Nanobody design against acylphosphatase

The target is acylphosphatase from Acidobacteriota, and the binder is a nanobody.

Target sequence: MHVSRRYVISGRVQGVGFRYFTQDAAVREDVCGWVRNMADGRVEVEAEGETEAVQRFEIRVRCGPPGARVDGVETTDRGVGVVSDPTPAPRRRNTGFAIR
Starting nanobody, numbered straight along the chain as shown: QVQLVESGGGLVQAGDSLRLSCAASGRTSSIFAMAWFRQAPGKEREFVAAIILLVDLTYYADSVRGRFTISKDNAKNTVNLRMNSLKSEDTAIYYCAALSSLRISGIQDPEEYDYWGQGTQVTVSS

Structure prediction before any mutation:
């Protein structure tokens, strides 16, 4: 099952390598999406992949890199899909997980 | 309810290696992370290493990075700490700890941990 989620992460999460940590987590779990710093000091993440992969990715992000302190994670579901018609209209070659 | 039992402590020479083990029993499926802390005489308890069991994500204190390795053995519900290139500064009581849920980020914060072993002494002589 395929899911897409958005996260807004609060705490000491900027200037601590959080975006690189998140990208590494996404690569390890085979999750696509992006991460960026928000002007208010929070970090925003969008993640998309198989349900279990996104769940493991969430665990990694909640834990964070050694220098971070994650105080909260706001999660918004953006979709839950059951792929019943594998239209591989060339699924855009996975661009991976971007730092914005 | 989780019980933690450490083993493997002892007296060794500087430069030696030692392997600590922590066996978990009880409701072990509820454990999110396991960690090692240590406390030297006259010092506060300090973080050594942790592992997030489901994803094998590991954390190390800077003072031990590159020398110590934390790992898990799922078949035995055991977490190990292999300590290489031991120094006199590593002398301490080593405690195994377990965390069932992360309330506030701080895998290195002993106050996050719900269960503790009784500790095992590691002494490194010159």
């Amino acid at each position: 099952m395929h899911v897409s989620r958005r996260y807004v992460i609060s705490g000491r999460v900027q200037g601590v390598g959080f975006r690189y940590f998140t990208q590494d987590a996404a690569v390890r779990e085979d999750v696509c999406g992006w991460v960026r710093n928000m002007a208010d000091g929070r970090v925003e993440v969008e993640a998309e992949g198989e349900t279990e992969a996104v769940q493991r990715f969430e665990i990694r992000v909640r834990c964070g890199p050694p220098g971070a302190r994650v105080d909260g994670v706001e999660t918004t579901d953006r979709g839950v899909g059951v792929v019943s018609d594998p239209t591989p209209a060339p699924r855009r070659r996975n661009t991976g997980f971007a730092i914005r | 309810q989780v019980q933690l039992v450490e083993s493997g402590g002892g007296l060794v020479q500087a430069g030696d290696s030692l392997r600590l083990s922590c066996a978990a029993s009880g409701r072990t499926s509820s454990i999110f992370a396991m960690a090692w802390f240590r406390q030297a005489p006259g010092k506060e308890r300090e973080f050594v290493a942790a592992i997030i069991l489901l994803v094998d994500l590991t954390y190390y204190a800077d003072s031990v990075r590159g020398r110590f390795t934390i790992s898990k053995d799922n078949a035995k519900n055991t977490v190990n700490l292999r300590m290489n290139s031991l120094k006199s500064e590593d002398t301490a009581i080593y405690y195994c700890a377990a965390l069932s849920s992360l309330r506030i980020s701080g895998i290195q914060d002993p106050e996050e941990y719900d269960y503790w072993g009784q500790g095992t002494q590691v002494t490194v002589s010159s």

Every structure and every binding outcome below is computed, not measured.

1. Problem: The starting design is the first incumbent. In its CDR3 loop, S105Q replaces a small serine with a longer glutamine. Characterise the binding outcome of S105Q.
Solution: Strongly impaired binding, by prediction. In the incumbent, S105 lies against the target's R69 and V70, and its backbone hydrogen-bonds with the backbone of V70. With Q105 the model finds no placement it can trust, so there are no new contacts to compare. One possible reason is that the longer side chain is hard to fit where serine sat. The incumbent stays.

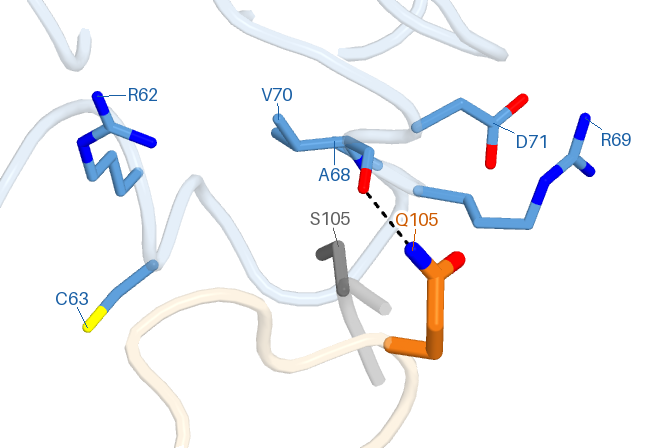
S105Q in CDR3, with the old side chain in gray, the new one in orange and target residues, including R69 and V70, in blue. Throughout, dashed lines are the polar contacts of just the one model drawn; some don't hold up in repeat predictions, and the text doesn't count them.

2. Problem: Also in CDR3, L102H exchanges a greasy leucine for a histidine, which is polar and aromatic. Briefly: L102H and binding?
Solution: It is predicted to impair binding, and by a wide margin. L102 serves the incumbent through its backbone, which hydrogen-bonds to the target's R62. A side-chain swap need not break such a bond, yet the model reaches no dependable pose for H102. The contacts do not explain why. The starting design is still the incumbent.

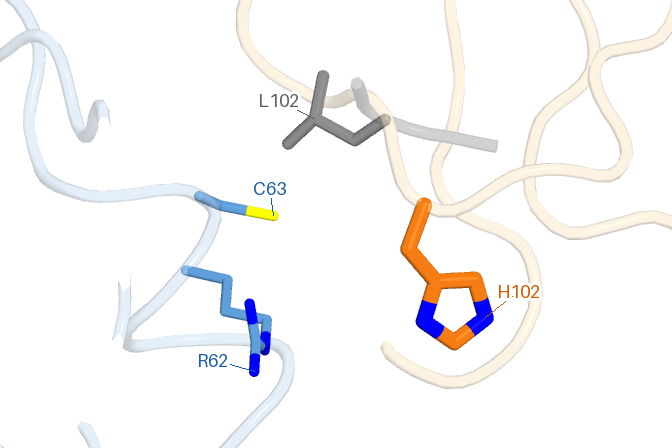
L102H in CDR3, shown with target residues R62 and C63.

3. Problem: I104Y, again in CDR3, puts a large aromatic tyrosine in place of isoleucine. If I104Y were the only difference from the incumbent, would binding remain the same?
Solution: No, it is predicted to increase. I104 only grazes R62, V70 and D71 of the target; Y104 makes similarly light contact with R62, R69 and V70. Meanwhile, the neighbouring S105 gives up its contact with R69. Tyrosine's larger surface may suit this patch better, but contacts this light explain the gain only in part. I104Y is carried forward, and the design bearing it becomes the incumbent.

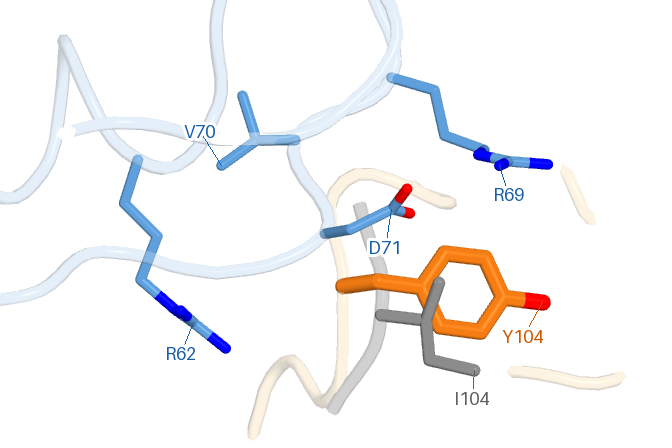
I104Y in CDR3, shown with target residues R62, R69, V70 and D71.

4. Problem: This design makes two mutations at once, L54E + L102R. The first puts a negatively charged glutamate in CDR2, the second a positively charged arginine in CDR3. What verdict would you give L54E + L102R for binding the target?
Solution: Favourable; predicted binding goes up. E54 still rests against the target's I59, as L54 did. L102 touches C63 in the incumbent, whereas R102 merely brushes I59. Elsewhere, Y104 gains contact with I59 and F32 loses C63. Glutamate's negative charge may suit a surface that carries R56, R60 and R62, though no direct charge pairing appears in the contacts. Because the mutations arrive together, neither can claim the gain. Both join I104Y in the new incumbent.

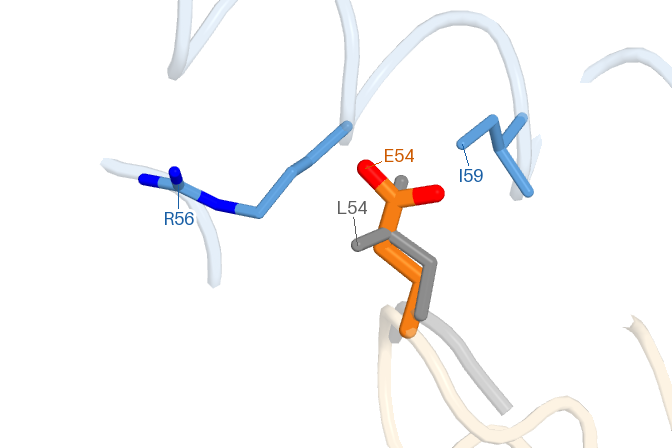
L54E in CDR2, shown with target residues R56 and I59.

5. Problem: L57 sits in CDR2. L57V keeps the side chain greasy but makes it smaller. Should L57V be considered a gain-of-binding variant?
Solution: No, it is predicted to lose binding, and heavily. L57 touches the target's F21 and C63; V57 keeps C63 but loses F21, perhaps because valine is too short to reach it. The change is felt beyond position 57. F32 loses I59, I52 loses C63, and the side chain of Y59 loses its hydrogen bond to the backbone of G64. A new contact between E54 and R56 does not make up for this. The incumbent keeps L57.

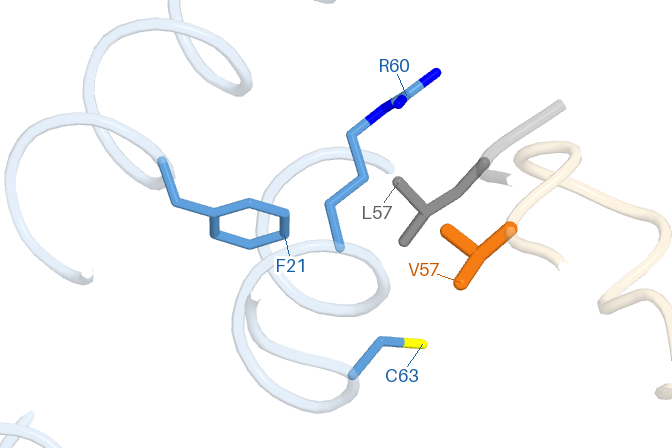
L57V in CDR2, shown with target residues F21, R60 and C63.

6. Problem: L57P + R102K brings a rigid proline into CDR2 and, in CDR3, trades one positively charged side chain for another. Characterise the binding outcome of L57P + R102K.
Solution: Severely impaired binding, as modelled. The incumbent has L57 against F21 and C63, while R102 barely meets I59. Neither P57 nor K102 is placed reliably. Proline's rigid ring may disturb the loop, but the two mutations were made together, so the blame cannot be divided between them. The incumbent is unchanged.

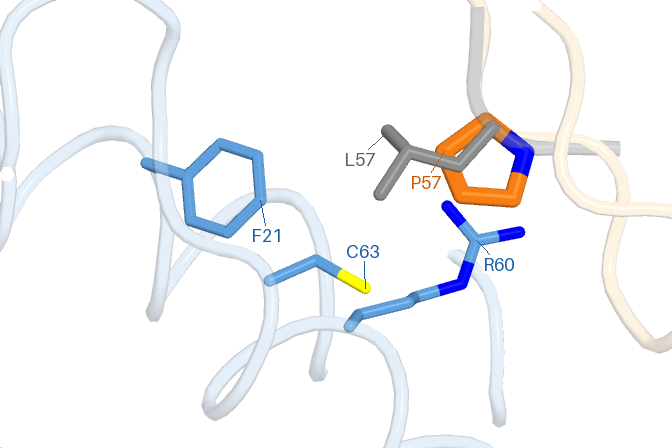
L57P in CDR2, laid onto the earlier design's pose, with target residues F21, R60 and C63.

7. Problem: L57W + Y104L enlarges the CDR2 side chain to a bulky tryptophan and replaces the CDR3 tyrosine with a leucine, which has no ring. Briefly: L57W + Y104L and binding?
Solution: Predicted to impair it, by a large step. Two sets of contacts are at stake: L57 with F21 and C63, and Y104 with I59, R62 and C63. The model offers no convincing pose for either replacement. Tryptophan may simply be too big for leucine's place, though the loss of tyrosine could matter as much. Neither mutation is kept.

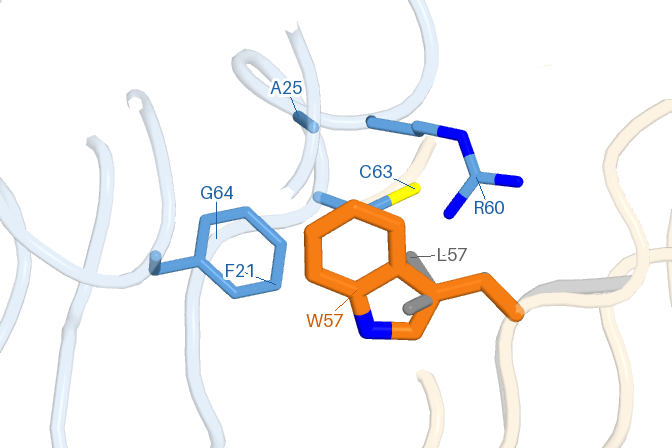
L57W in CDR2, laid onto the earlier design's pose, with target residues including F21, R60 and C63.

8. Problem: Y59N + Y104K removes two tyrosines, leaving a small polar asparagine in CDR2 and a positively charged lysine in CDR3. If Y59N + Y104K were the only difference from the incumbent, would binding remain the same?
Solution: No, it is predicted to fall sharply. The side chain of Y59 hydrogen-bonds to the backbone of the target's G64 and leans on P66, while Y104 covers I59, R62 and C63. Neither N59 nor K104 settles into a trustworthy position. Lysine's positive charge may be unwelcome beside R62, but the pair cannot be separated. Both tyrosines stay in the incumbent.

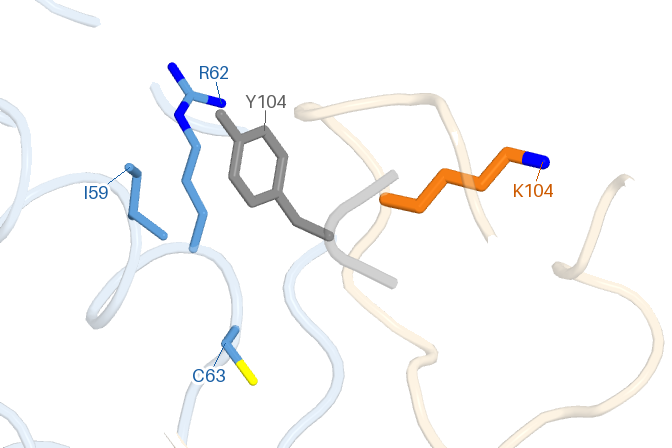
Y104K in CDR3, shown with target residues I59, R62 and C63.

9. Problem: L57I replaces leucine in CDR2 with its own isomer, equal in size and greasiness but branched differently. What verdict would you give L57I for binding the target?
Solution: Unfavourable; predicted binding drops a long way. I57 touches R60 and C63, so C63 is kept but F21 is lost. F32 again loses I59, I52 loses C63, and Y59 loses its side-chain bond to the backbone of G64. Since size and greasiness are matched, the shape of leucine is the likelier reason. L57 remains in the incumbent.

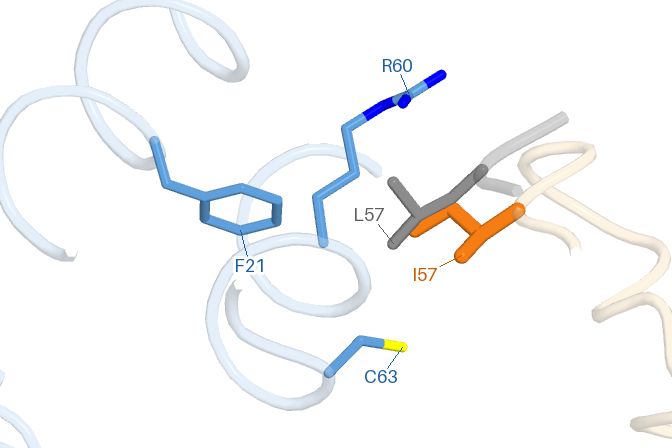
L57I in CDR2, shown with target residues F21, R60 and C63.

10. Problem: V55I + Y104L makes a CDR2 valine slightly larger and turns the CDR3 tyrosine into leucine. Should V55I + Y104L be considered a gain-of-binding variant?
Solution: No, it is predicted to lose binding by a wide margin. V55 lies against the target's R56, I59 and R60, and its backbone hydrogen-bonds to R60. Y104 covers I59, R62 and C63. The model gives no firm pose for I55 or L104. Losing tyrosine's aromatic ring may contribute, but the extra bulk at 55 may too. The incumbent stands.

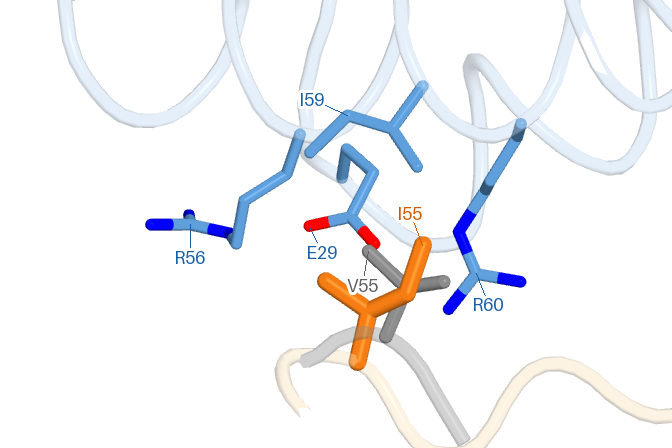
V55I in CDR2, shown with target residues E29, R56, I59 and R60.

11. Problem: F32T, in CDR1, replaces a large aromatic phenylalanine with a small polar threonine. Characterise the binding outcome of F32T.
Solution: Impaired binding, by prediction: a plain loss rather than a drastic one. F32 rests on the target's I59, and T32 has no lasting contact with the target at all. Threonine is probably too small and too polar to replace the ring against a greasy isoleucine. The incumbent keeps F32.

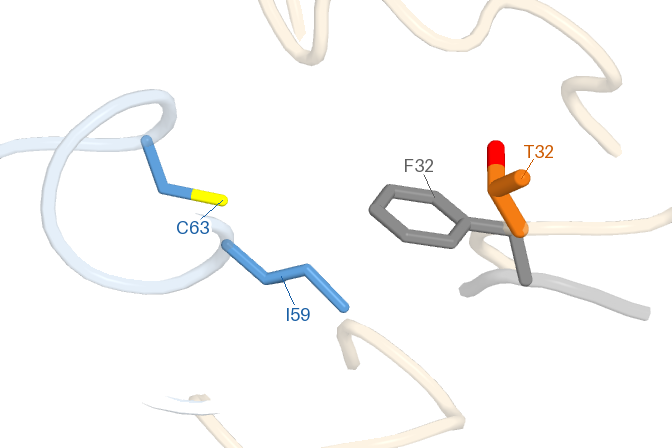
F32T in CDR1, shown with target residues I59 and C63.

12. Problem: V55T barely changes the size of this CDR2 side chain but makes it more polar. Briefly: V55T and binding?
Solution: It is predicted to impair binding greatly. V55 touches R56, I59 and R60, and its backbone bonds to R60. For T55 the model yields no pose worth trusting. As the two side chains are so close in size, the added polarity near I59 is a reasonable suspect. V55 stays.

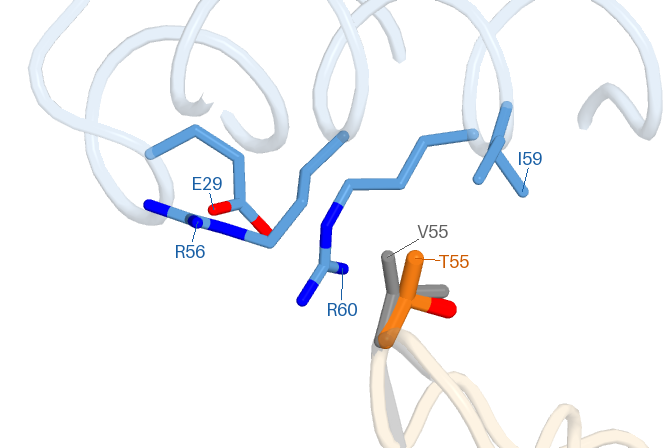
V55T in CDR2, laid onto the earlier design's pose, with target residues E29, R56, I59 and R60.

13. Problem: S105N gives CDR3 a somewhat larger polar side chain. If S105N were the only difference from the incumbent, would binding remain the same?
Solution: Yes, it is predicted to remain about the same. S105 has no steady contact with the target in the incumbent, while the side chain of N105 hydrogen-bonds to the backbone of V70. The new bond brings no predicted gain, perhaps because a polar side chain gives up bonds with water to make it. S105N is not carried forward.

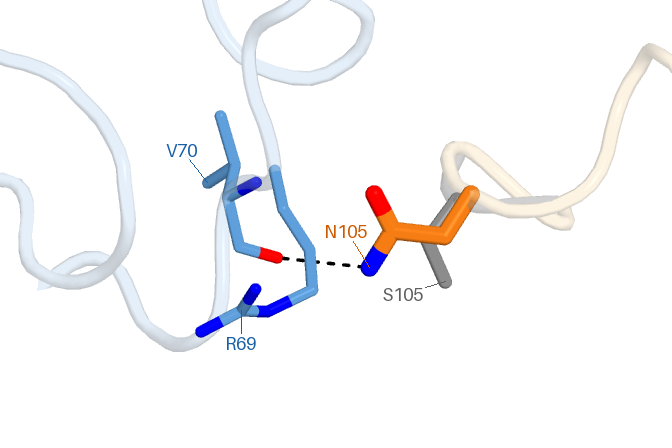
S105N in CDR3, shown with target residues R69 and V70.

14. Problem: E54L + Y104L returns position 54 in CDR2 to its starting leucine and also puts leucine at 104 in CDR3. What verdict would you give E54L + Y104L for binding the target?
Solution: Unfavourable; predicted binding goes down steeply. E54 touches I59, and Y104 touches I59, R62 and C63. Neither new leucine is modelled with confidence. The design loses both a negative charge near several arginines and an aromatic ring, and either loss might be responsible. The incumbent keeps E54 and Y104.

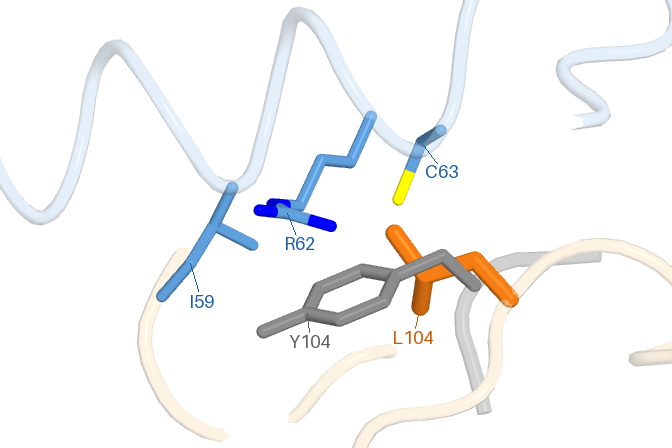
Y104L in CDR3, shown with target residues I59, R62 and C63.

15. Problem: Y59F, in CDR2, keeps the aromatic ring and removes only its hydroxyl group. Should Y59F be considered a gain-of-binding variant?
Solution: No, it is predicted to lose binding, and by a lot. Without the hydroxyl, the side chain can no longer hydrogen-bond to the backbone of G64, which probably accounts for part of the loss. F59 also touches C63 instead of P66, and F32 loses I59. Y59 remains in the incumbent.

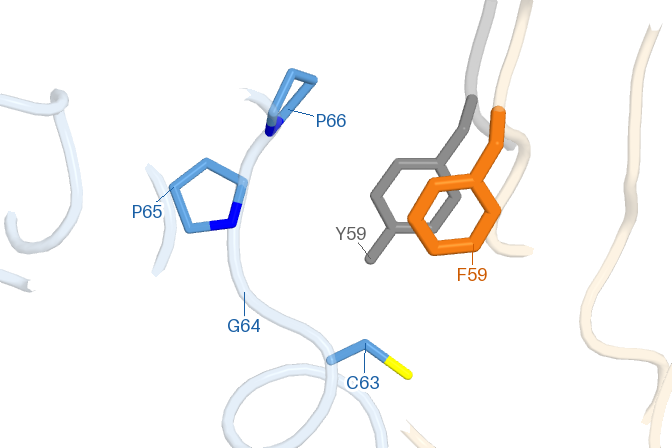
Y59F in CDR2, shown with target residues C63, G64, P65 and P66.

16. Problem: Y104T replaces the CDR3 tyrosine with a small side chain that still has a hydroxyl. Characterise the binding outcome of Y104T.
Solution: Impaired binding, as predicted, to a plain but not extreme degree. T104 keeps R62 and C63, and its side chain gains a hydrogen bond to the backbone of R62. What it loses is I59, probably because threonine is smaller and has no ring. The incumbent keeps Y104.

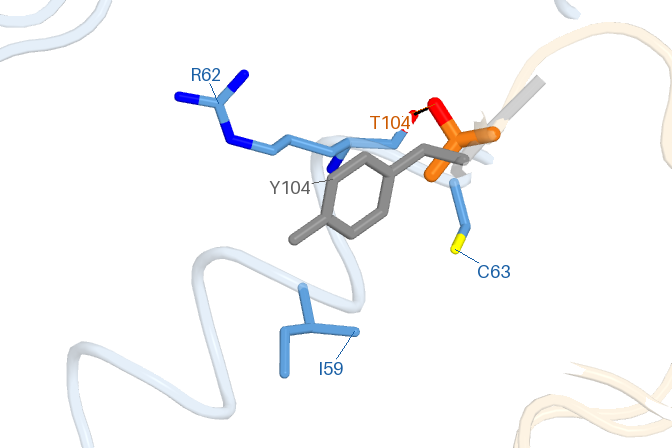
Y104T in CDR3, shown with target residues I59, R62 and C63.

The overall best is therefore the starting design with I104Y, L54E and L102R, and it is predicted to bind far better than the start.

Final nanobody: QVQLVESGGGLVQAGDSLRLSCAASGRTSSIFAMAWFRQAPGKEREFVAAIILEVDLTYYADSVRGRFTISKDNAKNTVNLRMNSLKSEDTAIYYCAALSSRRYSGIQDPEEYDYWGQGTQVTVSS

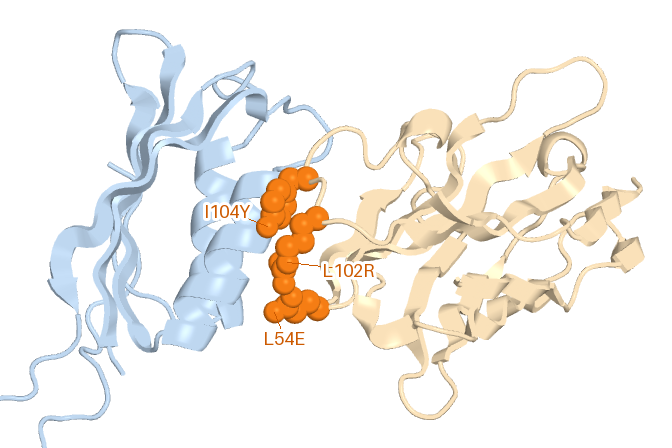
The whole final complex, with the target in pale blue, the binder in pale orange and the side chains that differ from the start as orange spheres.

What does this target want from a binder? The predictions favor a largely greasy and aromatic surface laid over I59, C63, F21 and P66, with polar groups only where they have a clear job.

CDR2 carries most of it. Position 57 favors leucine itself: valine and isoleucine each lose F21, and proline and tryptophan fail in designs that also change another position. Position 55 favors valine; threonine fares far worse alone, and isoleucine does so only alongside Y104L. Position 59 favors tyrosine, with both ring and hydroxyl, since phenylalanine alone is not enough. I52, which touches C63, is never varied, so its needs are untested.

In CDR1, position 32 favors an aromatic side chain against I59 over a small polar one. In CDR3, position 104 favors tyrosine, which is predicted to be better than isoleucine and threonine; leucine and lysine appear there only in failing pairs.

Some lessons stay open. E54 and R102 improve the prediction together, so their separate worth is unknown, though a negative charge near the arginines is plausible. At position 105, asparagine is neutral in the later design, while glutamine fares badly in the starting one. The predictions advise against trimming or reshaping L57, making V55 polar, or stripping the hydroxyl from Y59, and they suggest that an added hydrogen bond does not by itself make up for lost contact with I59.